# Antibody swaps against a MmcQ/YjbR family protein

The target is a MmcQ/YjbR family DNA-binding protein from Actinomycetota.

Target sequence: MATMTDLDELALALPHATKERDGEGRPAYKVHGKLFCLHRSRRPDAVDPATGERLDDVLMFRVADLDVKELLLSDDRGIYFTTPHFNGYPAVLVRIPELAHLDRGELHDLVAEAWLTRAQKRVAKAWLAENAEG

Starting antibody Fv, numbered sequentially along each chain: VH: QVQLVQSGAEVKKPGASVKVSCKASGYTFTFYDVHWVRQAPGQGLEWMGRINPNDGLTKYAPRLQDRVTMTRDTSTSTVYMELSSLRSEDTAVYYCARKANYSMDYWGQGTTVTVSS VL: DVVMTQSPLSLPVTLGQPASISCKSSQSVVESNGEAYLNWFQQRPGQSPRRLIYEVDERASGVPDRFSGSGSGTDFTLKISRVEAEDVGVYYCMQNKEFPDTFGQGTRLEIK

This is the structural model for those sequences.
């Protein structure tokens, strides 16, 4: 069962990863100053369909490309979602309570793939060479 | 290779309508919104609206909302923009563009529409 | 609507020298959490616009590294480190944080 603490540990273990917080304490994770994962602010595109209220528990993870995005969205557990705002943008959304349906290894892969989308190619290549079990 | 190919130039009289096509190729058509932007002679760029090709939903610039209609045909990977009740100030080059990473990454070649009596 | 104001509107530059174009928005187009909605386009004479920069500072594919973007909040800059003859054209900033999408009025870059 994955938690926000697991997310924080896994993200900050990646080379050159940093954390910033907004005025309400929501974390944003960056590499070389470029965002790869964040706790989104209350945005108009992400609302509770029953109440119409803007969600405050939405995480965004970058993904490698739109084919990977569609694969994750097809997951029948219903963990990954998107909104019209993200059309043509390689990212998936996860509600914080849904982290509990991921094991730590699955969360690690999600976070590392997000980091790989922003990491400089030399850094990413070195990390993959040390961490691939291929 | 990503390509957006637009229909040819049009000459119209005031009060008529024009329908411009934009055929997409080289990518998954339904993954990206298509935007329309126009440019009057010697002027800057004016955003007209966009369509989501997957569900056909549109949003139009408020200044044009009453006169513009955008549609798509997923079987031909084509988006259409129709502007009605044409006026001389609608004389412009009309561009379609694909939106990726929050901005228009590929643009069509443009379609000149001339409105004259 | 978010108003995008560019300066200068006309920019004569000597070949090989740097150029800098300012774009100011009437309200923030970058979220404090890092979501960024500021873009730059180049339009060469007689051509369609071409994306240069998205998300404030991300260079689009195929754009030379002499182009760079920077800024935050409401104040943004496009820089060309050494102007080449092919850089002649009009440059537009655009925001897409708030509906409707809006462009700056354009900056015409010319070789003097």
């Amino acid at each position: 069962m994955a938690t926000m603490t697991d997310l924080d540990e896994l993200a900050l273990a990646l080379p050159h990863a940093t954390k910033e917080r907004d005025g309400e304490g929501r974390p944003a994770y960056k590499v070389h100053g470029k965002l790869f994962c964040l706790h989104r602010s209350r945005r108009p595109d992400a609302v509770d369909p029953a109440t119409g209220e803007r969600l405050d528990d939405v995480l965004m993870f970058r993904v490698a490309d739109l084919d990977v995005k569609e694969l994750l969205l097809s997951d029948d557990r219903g963990i990954y979602f998107t909104t019209p705002h993200f059309n043509g943008y390689p990212a998936v959304l996860v509600r914080i309570p849904e982290l509990a349906h991921l094991d730590r290894g699955e969360l690690h892969d999600l976070v590392a793939e997000a980091w790989l989308t922003r990491a400089q190619k030399r850094v990413a290549k070195a990390w993959l060479a040390e961490n691939a079990e291929g | 290779q990503v390509q957006l190919v637009q229909s040819g130039a049009e000459v119209k009289k005031p009060g008529a309508s024009v329908k411009v096509s934009c055929k997409a190729s080289g990518y998954t058509f339904t993954f990206y919104d298509v935007h329309w932007v126009r440019q009057a002679p010697g002027q800057g760029l004016e955003w007209m609206g966009r369509i989501n090709p997957n569900d056909g939903l549109t949003k139009y610039a408020p200044r044009l909302q009453d006169r513009v209609t955008m549609t798509r045909d997923t079987s031909t990977s084509t988006v259409y923009m129709e502007l009605s009740s044409l006026r001389s100030e609608d004389t412009a080059v009309y561009y379609c563009a694909r939106k990726a990473n929050y901005s228009m990454d590929y643009w069509g070649q443009g379609t000149t529409v001339t409105v004259s009596s | 609507d978010v108003v995008m104001t560019q300066s200068p509107l006309s920019l004569p530059v000597t070949l090989g020298q740097p150029a800098s174009i300012s774009c100011k928005s009437s309200q923030s187009v970058v979220e404090s959490n890092g979501e960024a909605y500021l873009n730059w386009f180049q339009q060469r004479p007689g051509q369609s616009p071409r994306r240069l920069i998205y998300e404030v500072d991300e260079r689009a594919s195929g754009v030379p590294d002499r182009f760079s973007g920077s800024g935050s909040g409401t104040d943004f800059t496009l820089k060309i480190s050494r102007v080449e003859a092919e850089d002649v054209g009009v440059y537009y900033c655009m925001q897409n944080k708030e509906f409707p999408d809006t462009f700056g009025q354009g900056t015409r870059l010319e070789i003097k």

All structures and outcomes here are computed predictions, and none has been measured in an experiment.

## The heavy-chain loops and light-chain position 32

The first step, heavy-chain Asn101Tyr + light-chain Ser32Tyr, is predicted to be severely damaging. In the starting design, Asn101 forms a backbone-to-backbone hydrogen bond with target Gly88 and rests against target Tyr89, while Ser32 just grazes target Asp22. The variant cannot be placed reliably on the target. Either new ring might crowd the interface, but their effects cannot be separated. The starting design remains the template, the best design so far, on which each step is built and against which it is judged.

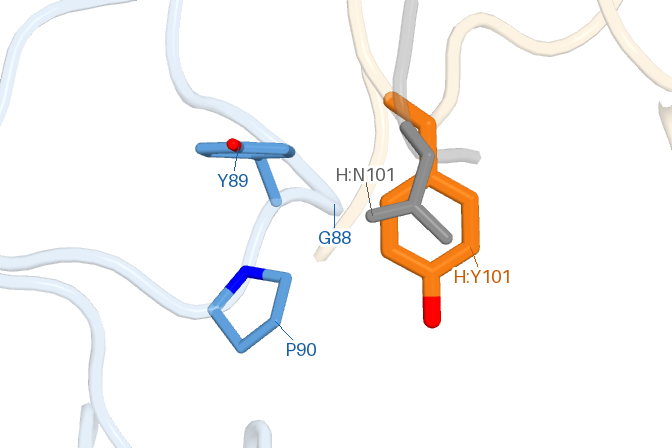
Heavy-chain Asn101Tyr near target Gly88, Tyr89 and Pro90, with the old side chain gray, the new one orange and target residues blue. Here and below, any dashes link polar atoms that lie close in one sampled model; the text counts only contacts that most of the models share.

Heavy-chain Asp33Tyr + Tyr102Gly is computed to be highly unfavorable. Asp33 hydrogen-bonds to target Asn87 in the template, and Tyr102 lies against target His85 and Tyr89. No dependable pose emerges for the variant. Glycine removes an entire aromatic surface, a plausible cost, although this step does not isolate it.

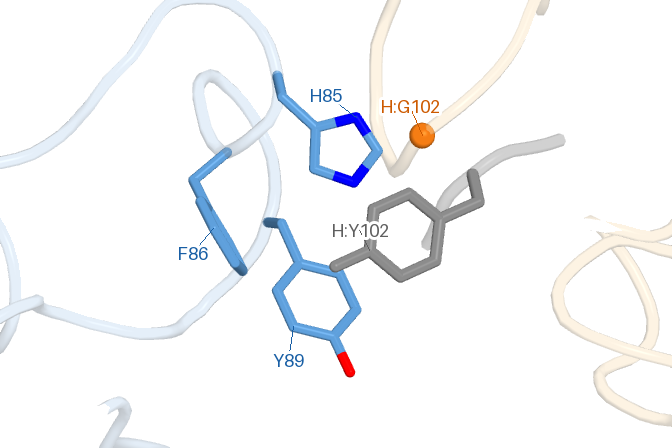
Heavy-chain Tyr102Gly beside target His85, Phe86 and Tyr89.

On its own, heavy-chain Lys99Glu is predicted to weaken binding greatly. The lysine only brushes target Asn87 and Gly88, and the variant's placement is uncertain, so the contacts do not explain the loss. Reversing a charge at the base of CDR-H3, the third heavy-chain binding loop, may disturb how that loop sits.

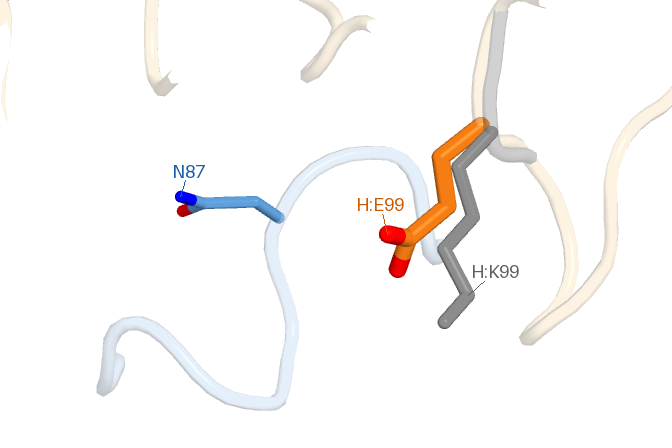
Heavy-chain Lys99Glu near target Asn87, with the variant laid onto the earlier design's pose.

The swap at the next position, heavy-chain Ala100Ile, is predicted to be very harmful. Alanine makes only glancing contact with target Gly88, and the isoleucine variant has no trustworthy pose. A residue that contributes little may still need to be small: perhaps there is no room here for a branched side chain.

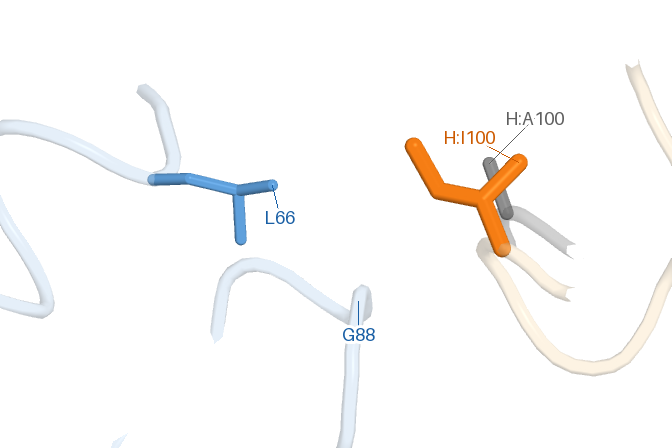
Heavy-chain Ala100Ile near target Leu66 and Gly88.

Light-chain Ser32Lys is predicted to diminish binding. The serine skims target Asp22, a carboxylate with which lysine could in principle pair. The variant yields no reliable arrangement, however, so there is no evidence of that salt bridge and no clear cause for the loss. The template is still the starting design.

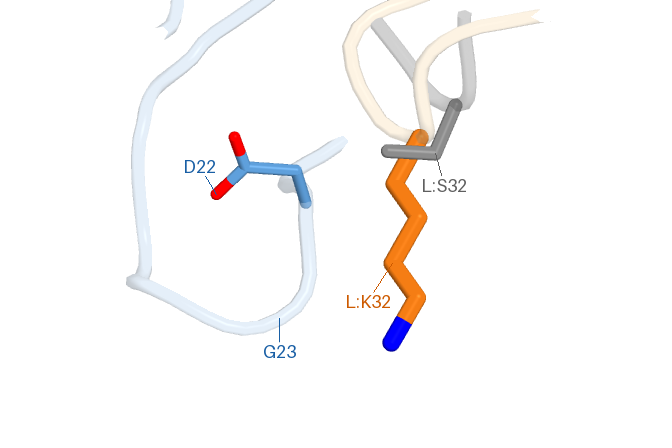
Light-chain Ser32Lys beside target Asp22 and Gly23.

## Around target Pro84 and His85

Heavy-chain Asp33Tyr + Gly56Arg is predicted to strengthen binding greatly. Position 33 trades its hydrogen bond with target Asn87 for packing against target Pro84, while position 56 has no lasting target contact before or after. The neighbors shift too. Heavy-chain Phe31 leaves target Leu66, Glu70 and Gly88 and gains a backbone hydrogen bond to target Asn87. Heavy-chain Tyr32 settles against that same asparagine, and heavy-chain Lys99 now hydrogen-bonds to target His85.

Aromatic rings pack well on proline, which makes Tyr33 an appealing explanation, but an indirect effect of Arg56 cannot be excluded. Tyr33 also appeared in the unfavorable pairing with Tyr102Gly, so any benefit depends on context. Both swaps are carried into the new template.

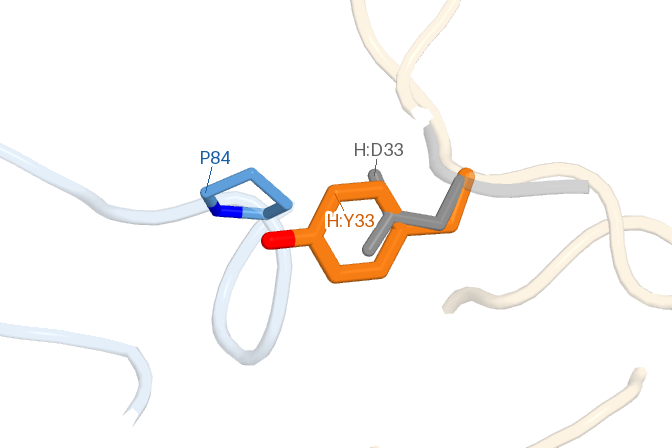
Heavy-chain Asp33Tyr beside target Pro84, with the old binder laid onto the new pose.

Repeated on this template, heavy-chain Lys99Glu is computed to be unfavorable. Glutamate still hydrogen-bonds to target His85 and also packs against it, and nearby residues gain contacts. Heavy-chain Asn101, however, gives up its bonds to the backbone of target Asn87, Gly88 and Tyr89 and pairs with His85 instead. That exchange may be a poor one. Lysine is preferred in both settings and stays.

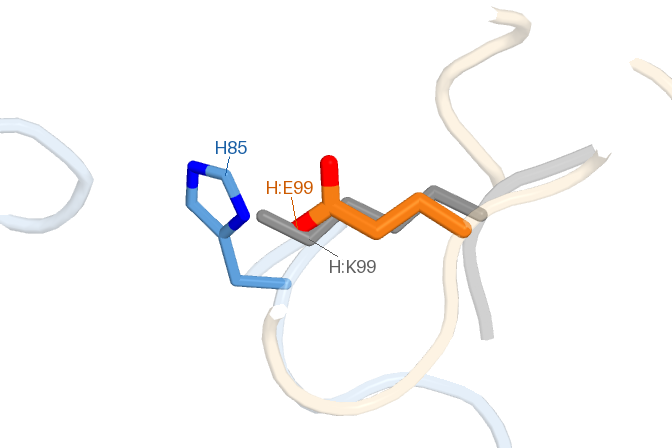
Heavy-chain Lys99Glu beside target His85.

## The light chain near target Arg43 and Asp22

Light-chain Lys97Leu is predicted to be harmful. Position 97 bonds to target Arg43 through its backbone, and leucine keeps that link. Elsewhere, light-chain Asn33 gains packing on target Leu38, but light-chain Glu31 stops packing against Arg43, light-chain Ser32 loses its hydrogen bond to target Asp22, and heavy-chain Asn101 loses its backbone pairing with target Asn87. Although lysine looks ill suited to an arginine neighbor, it may help position the surrounding loops.

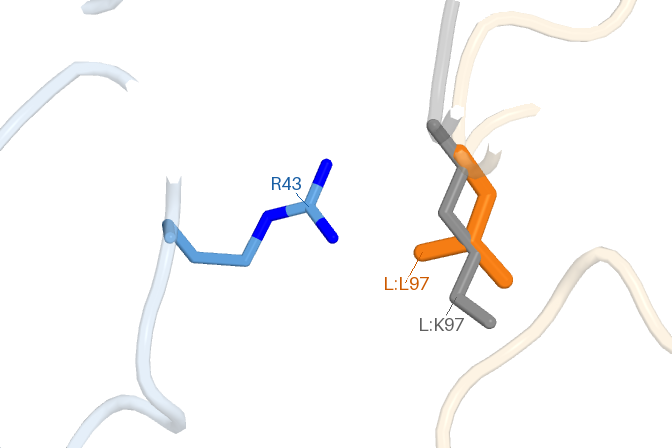
Light-chain Lys97Leu beside target Arg43.

Together, light-chain Ser32Asn + Lys97Ser are predicted to diminish binding sharply. In the template, Ser32 hydrogen-bonds to target Asp22, and the Lys97 backbone to target Arg43. Both replacements are polar, yet the variant cannot be positioned with confidence, and neither swap can be singled out. The template keeps its serine and lysine.

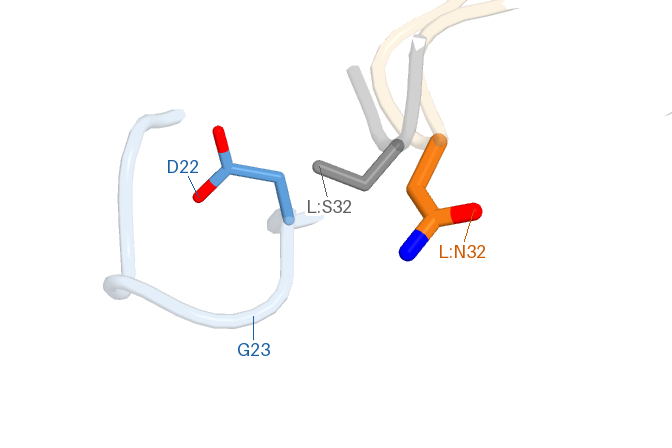
Light-chain Ser32Asn near target Asp22 and Gly23.

## CDR-H3 along target His85 to Tyr89

Heavy-chain Tyr32Thr + Tyr102Thr is computed to be strongly unfavorable. Where Tyr32 presses on target Asn87, threonine scarcely reaches it or target Pro84. Thr102 still meets target His85 and Tyr89 and adds a backbone bond with His85. In the light chain, Ser32 and Asn33 lose hydrogen bonds to target Asp22 and the His39 backbone, respectively. Threonine probably buries less surface than a ring even when it touches the same partners, though the cost cannot be divided between the positions.

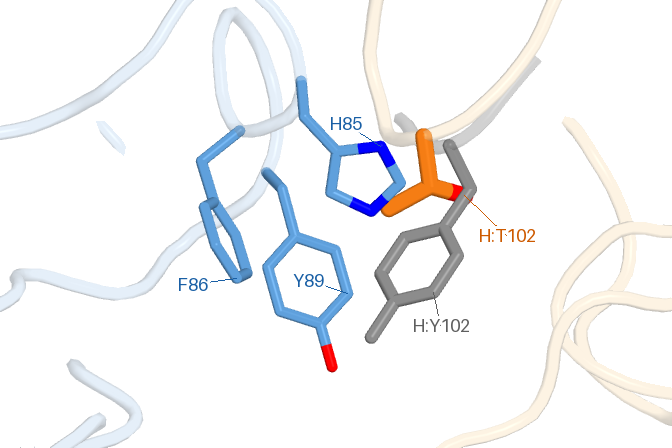
Heavy-chain Tyr102Thr with target His85, Phe86 and Tyr89.

The next step, heavy-chain Asn101Gly, is predicted to be advantageous. Asparagine pairs its backbone with target Asn87 and uses its side chain to reach the backbone of target Gly88 and Tyr89. Glycine instead bonds through its own backbone to both the backbone and side chain of target His85. Heavy-chain Phe31, Tyr32 and Tyr102 gain packing on target Asn87, Gly88 and Phe86, respectively.

Being small and flexible, glycine probably lets the loop nestle closer. That appears to outweigh lost light-chain contacts with target Asp22, Ser41 and Arg43. Gly101 joins the template.

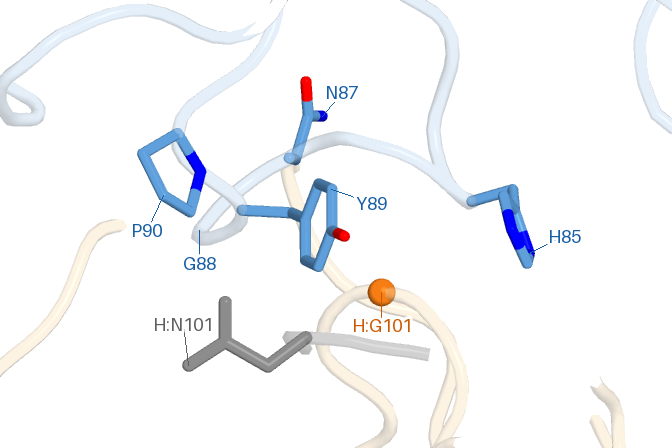
Heavy-chain Asn101Gly with target His85, Asn87, Gly88, Tyr89 and Pro90.

Heavy-chain Tyr102Phe is predicted to weaken binding. Either ring lies against target His85, Phe86 and Tyr89, so the direct contacts do not explain the difference. With phenylalanine, though, heavy-chain Gly101 switches its backbone bonding from His85 to target Asn87, and heavy-chain Phe31 stops packing on Asn87. The tyrosine hydroxyl may help hold the loop in its His85 alignment, and Tyr102 is retained.

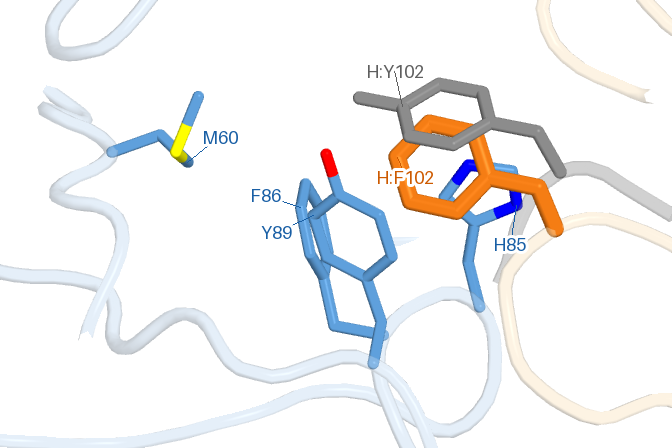
Heavy-chain Tyr102Phe among target Met60, His85, Phe86 and Tyr89.

## Both chains, from the target's arginines to His85

The combination heavy-chain Asn52Tyr + light-chain Tyr37Gly is predicted to be highly damaging. Tyr52 packs against target Pro84, which the asparagine hardly reaches. Light-chain Tyr37, however, hydrogen-bonds to target Arg40 and Arg43 and lies along Arg43, and glycine keeps none of this. Hydrogen bonds also disappear from heavy-chain Lys99 to target His85, and from light-chain Glu31 and Lys97 to target Ser41 and Arg43. Losing the light-chain ring seems the likelier cause, but neither swap is tested alone.

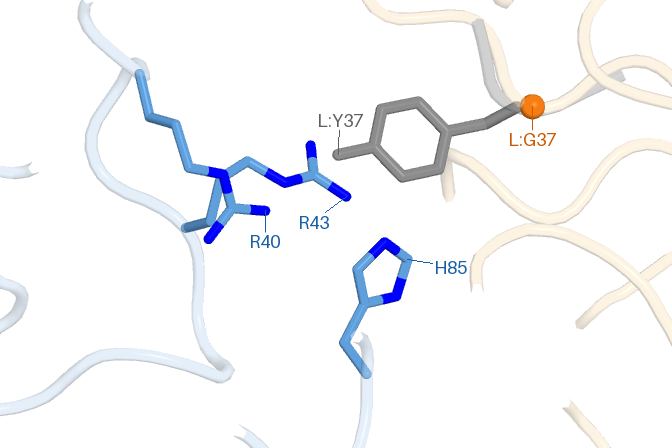
Light-chain Tyr37Gly near target Arg40, Arg43 and His85.

Heavy-chain Gly101Ser + light-chain Glu98Gln is computed to be very unfavorable. Serine exchanges glycine's bonds to target His85 for bonds to the backbone of target Asn87 and Gly88, and it leans on target Tyr89. Heavy-chain Phe31 and Tyr32 lose the packing they gained with glycine. Gln98, meanwhile, loses glutamate's faint contact with target Arg43. Both the shifted loop and the removal of a negative charge near arginine could contribute.

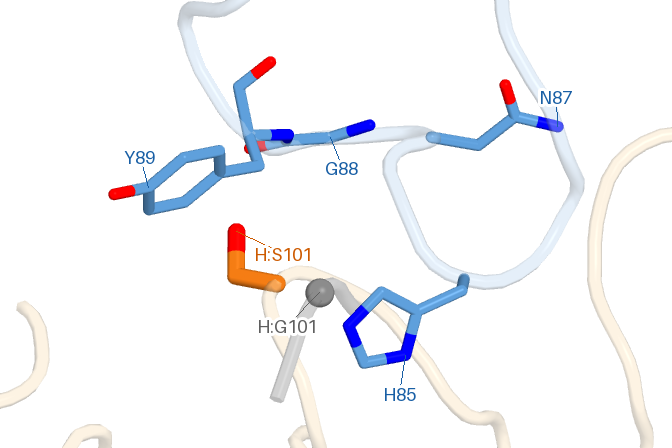
Heavy-chain Gly101Ser with target His85, Asn87, Gly88 and Tyr89.

Pairing heavy-chain Gly101Gln + light-chain Glu55Arg is predicted to weaken binding substantially. Like serine, glutamine moves its bonding from target His85 to Asn87 and Gly88, and the same aromatic packing is lost. Arg55 still rests on target Tyr89 but lacks glutamate's hydrogen bond to it, and it brings positive charge close to target Arg118. The salt bridge between light-chain Glu35 and target Arg40 also breaks. Repulsion plausibly adds to a poorer loop fit, and the template is unchanged.

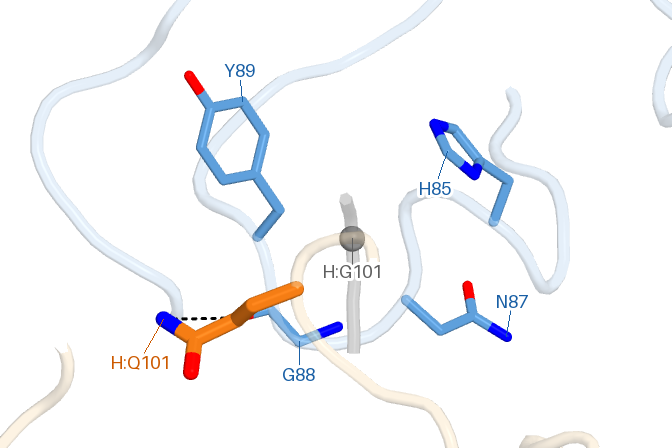
Heavy-chain Gly101Gln with target His85, Asn87, Gly88 and Tyr89.

Heavy-chain Lys99Glu + Gly101Ser is predicted to be harmful. Glu99 preserves the hydrogen bond to target His85, but Ser101 again turns to target Asn87, Gly88 and Tyr89. Heavy-chain Phe31 and Tyr32 again lose packing, and new bonds from heavy-chain Tyr102 to His85 and light-chain Glu35 to target Ser41 apparently do not compensate. The recurring pattern suggests a cost to replacing glycine, although Lys99Glu was also unfavorable alone. Neither swap is kept.

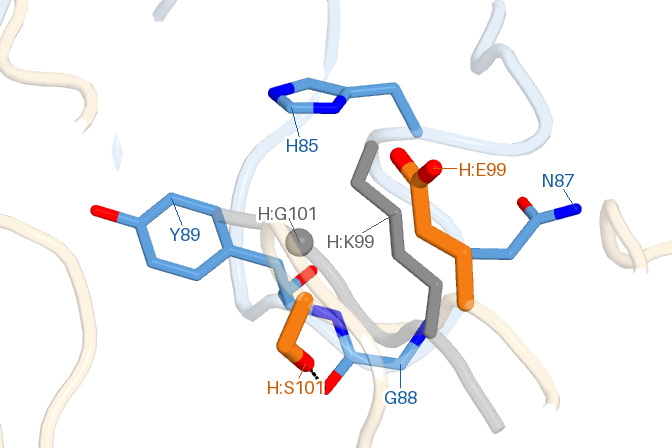
Heavy-chain Lys99Glu + Gly101Ser with target His85, Asn87, Gly88 and Tyr89.

## The whole interface

The best design carries heavy-chain Asp33Tyr + Gly56Arg + Asn101Gly, with the light chain unchanged. It is computed to be far more favorable than the start, and its interface is predicted with confidence.

Final sequence: VH: QVQLVQSGAEVKKPGASVKVSCKASGYTFTFYYVHWVRQAPGQGLEWMGRINPNDRLTKYAPRLQDRVTMTRDTSTSTVYMELSSLRSEDTAVYYCARKAGYSMDYWGQGTTVTVSS VL: DVVMTQSPLSLPVTLGQPASISCKSSQSVVESNGEAYLNWFQQRPGQSPRRLIYEVDERASGVPDRFSGSGSGTDFTLKISRVEAEDVGVYYCMQNKEFPDTFGQGTRLEIK

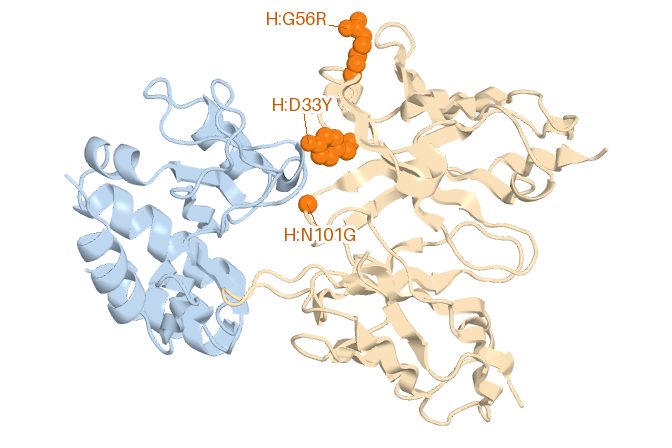
The whole final complex, with the target pale blue, the binder pale orange and side chains that differ from the start as orange spheres.

Along target Pro84 to Tyr89, the predictions favor aromatic packing around a compact heavy-chain loop. Heavy-chain Tyr33 covers target Pro84, heavy-chain Phe31 and Tyr32 meet target Asn87, and heavy-chain Tyr102, preferred over phenylalanine, spans target His85, Phe86 and Tyr89. Heavy-chain Lys99 and the Gly101 backbone hydrogen-bond to target His85. The contribution of heavy-chain Arg56 remains unresolved.

Against the target's basic residues, the favored design offers acidic and hydrogen-bonding groups. Light-chain Glu31, Glu35 and Tyr37 engage target Arg40 and Arg43, light-chain Asp57 and Glu58 cover target Lys34 and Arg118, and light-chain Glu55 bonds to target Tyr89. Most of these acids were never varied, so their value is inferred from contacts.

The predictions favor keeping light-chain Ser32 and Lys97, and they argue against bulk at heavy-chain positions 100 and 101, glutamate at heavy-chain 99, positive charge near target Arg118, and small residues in place of the interface tyrosines.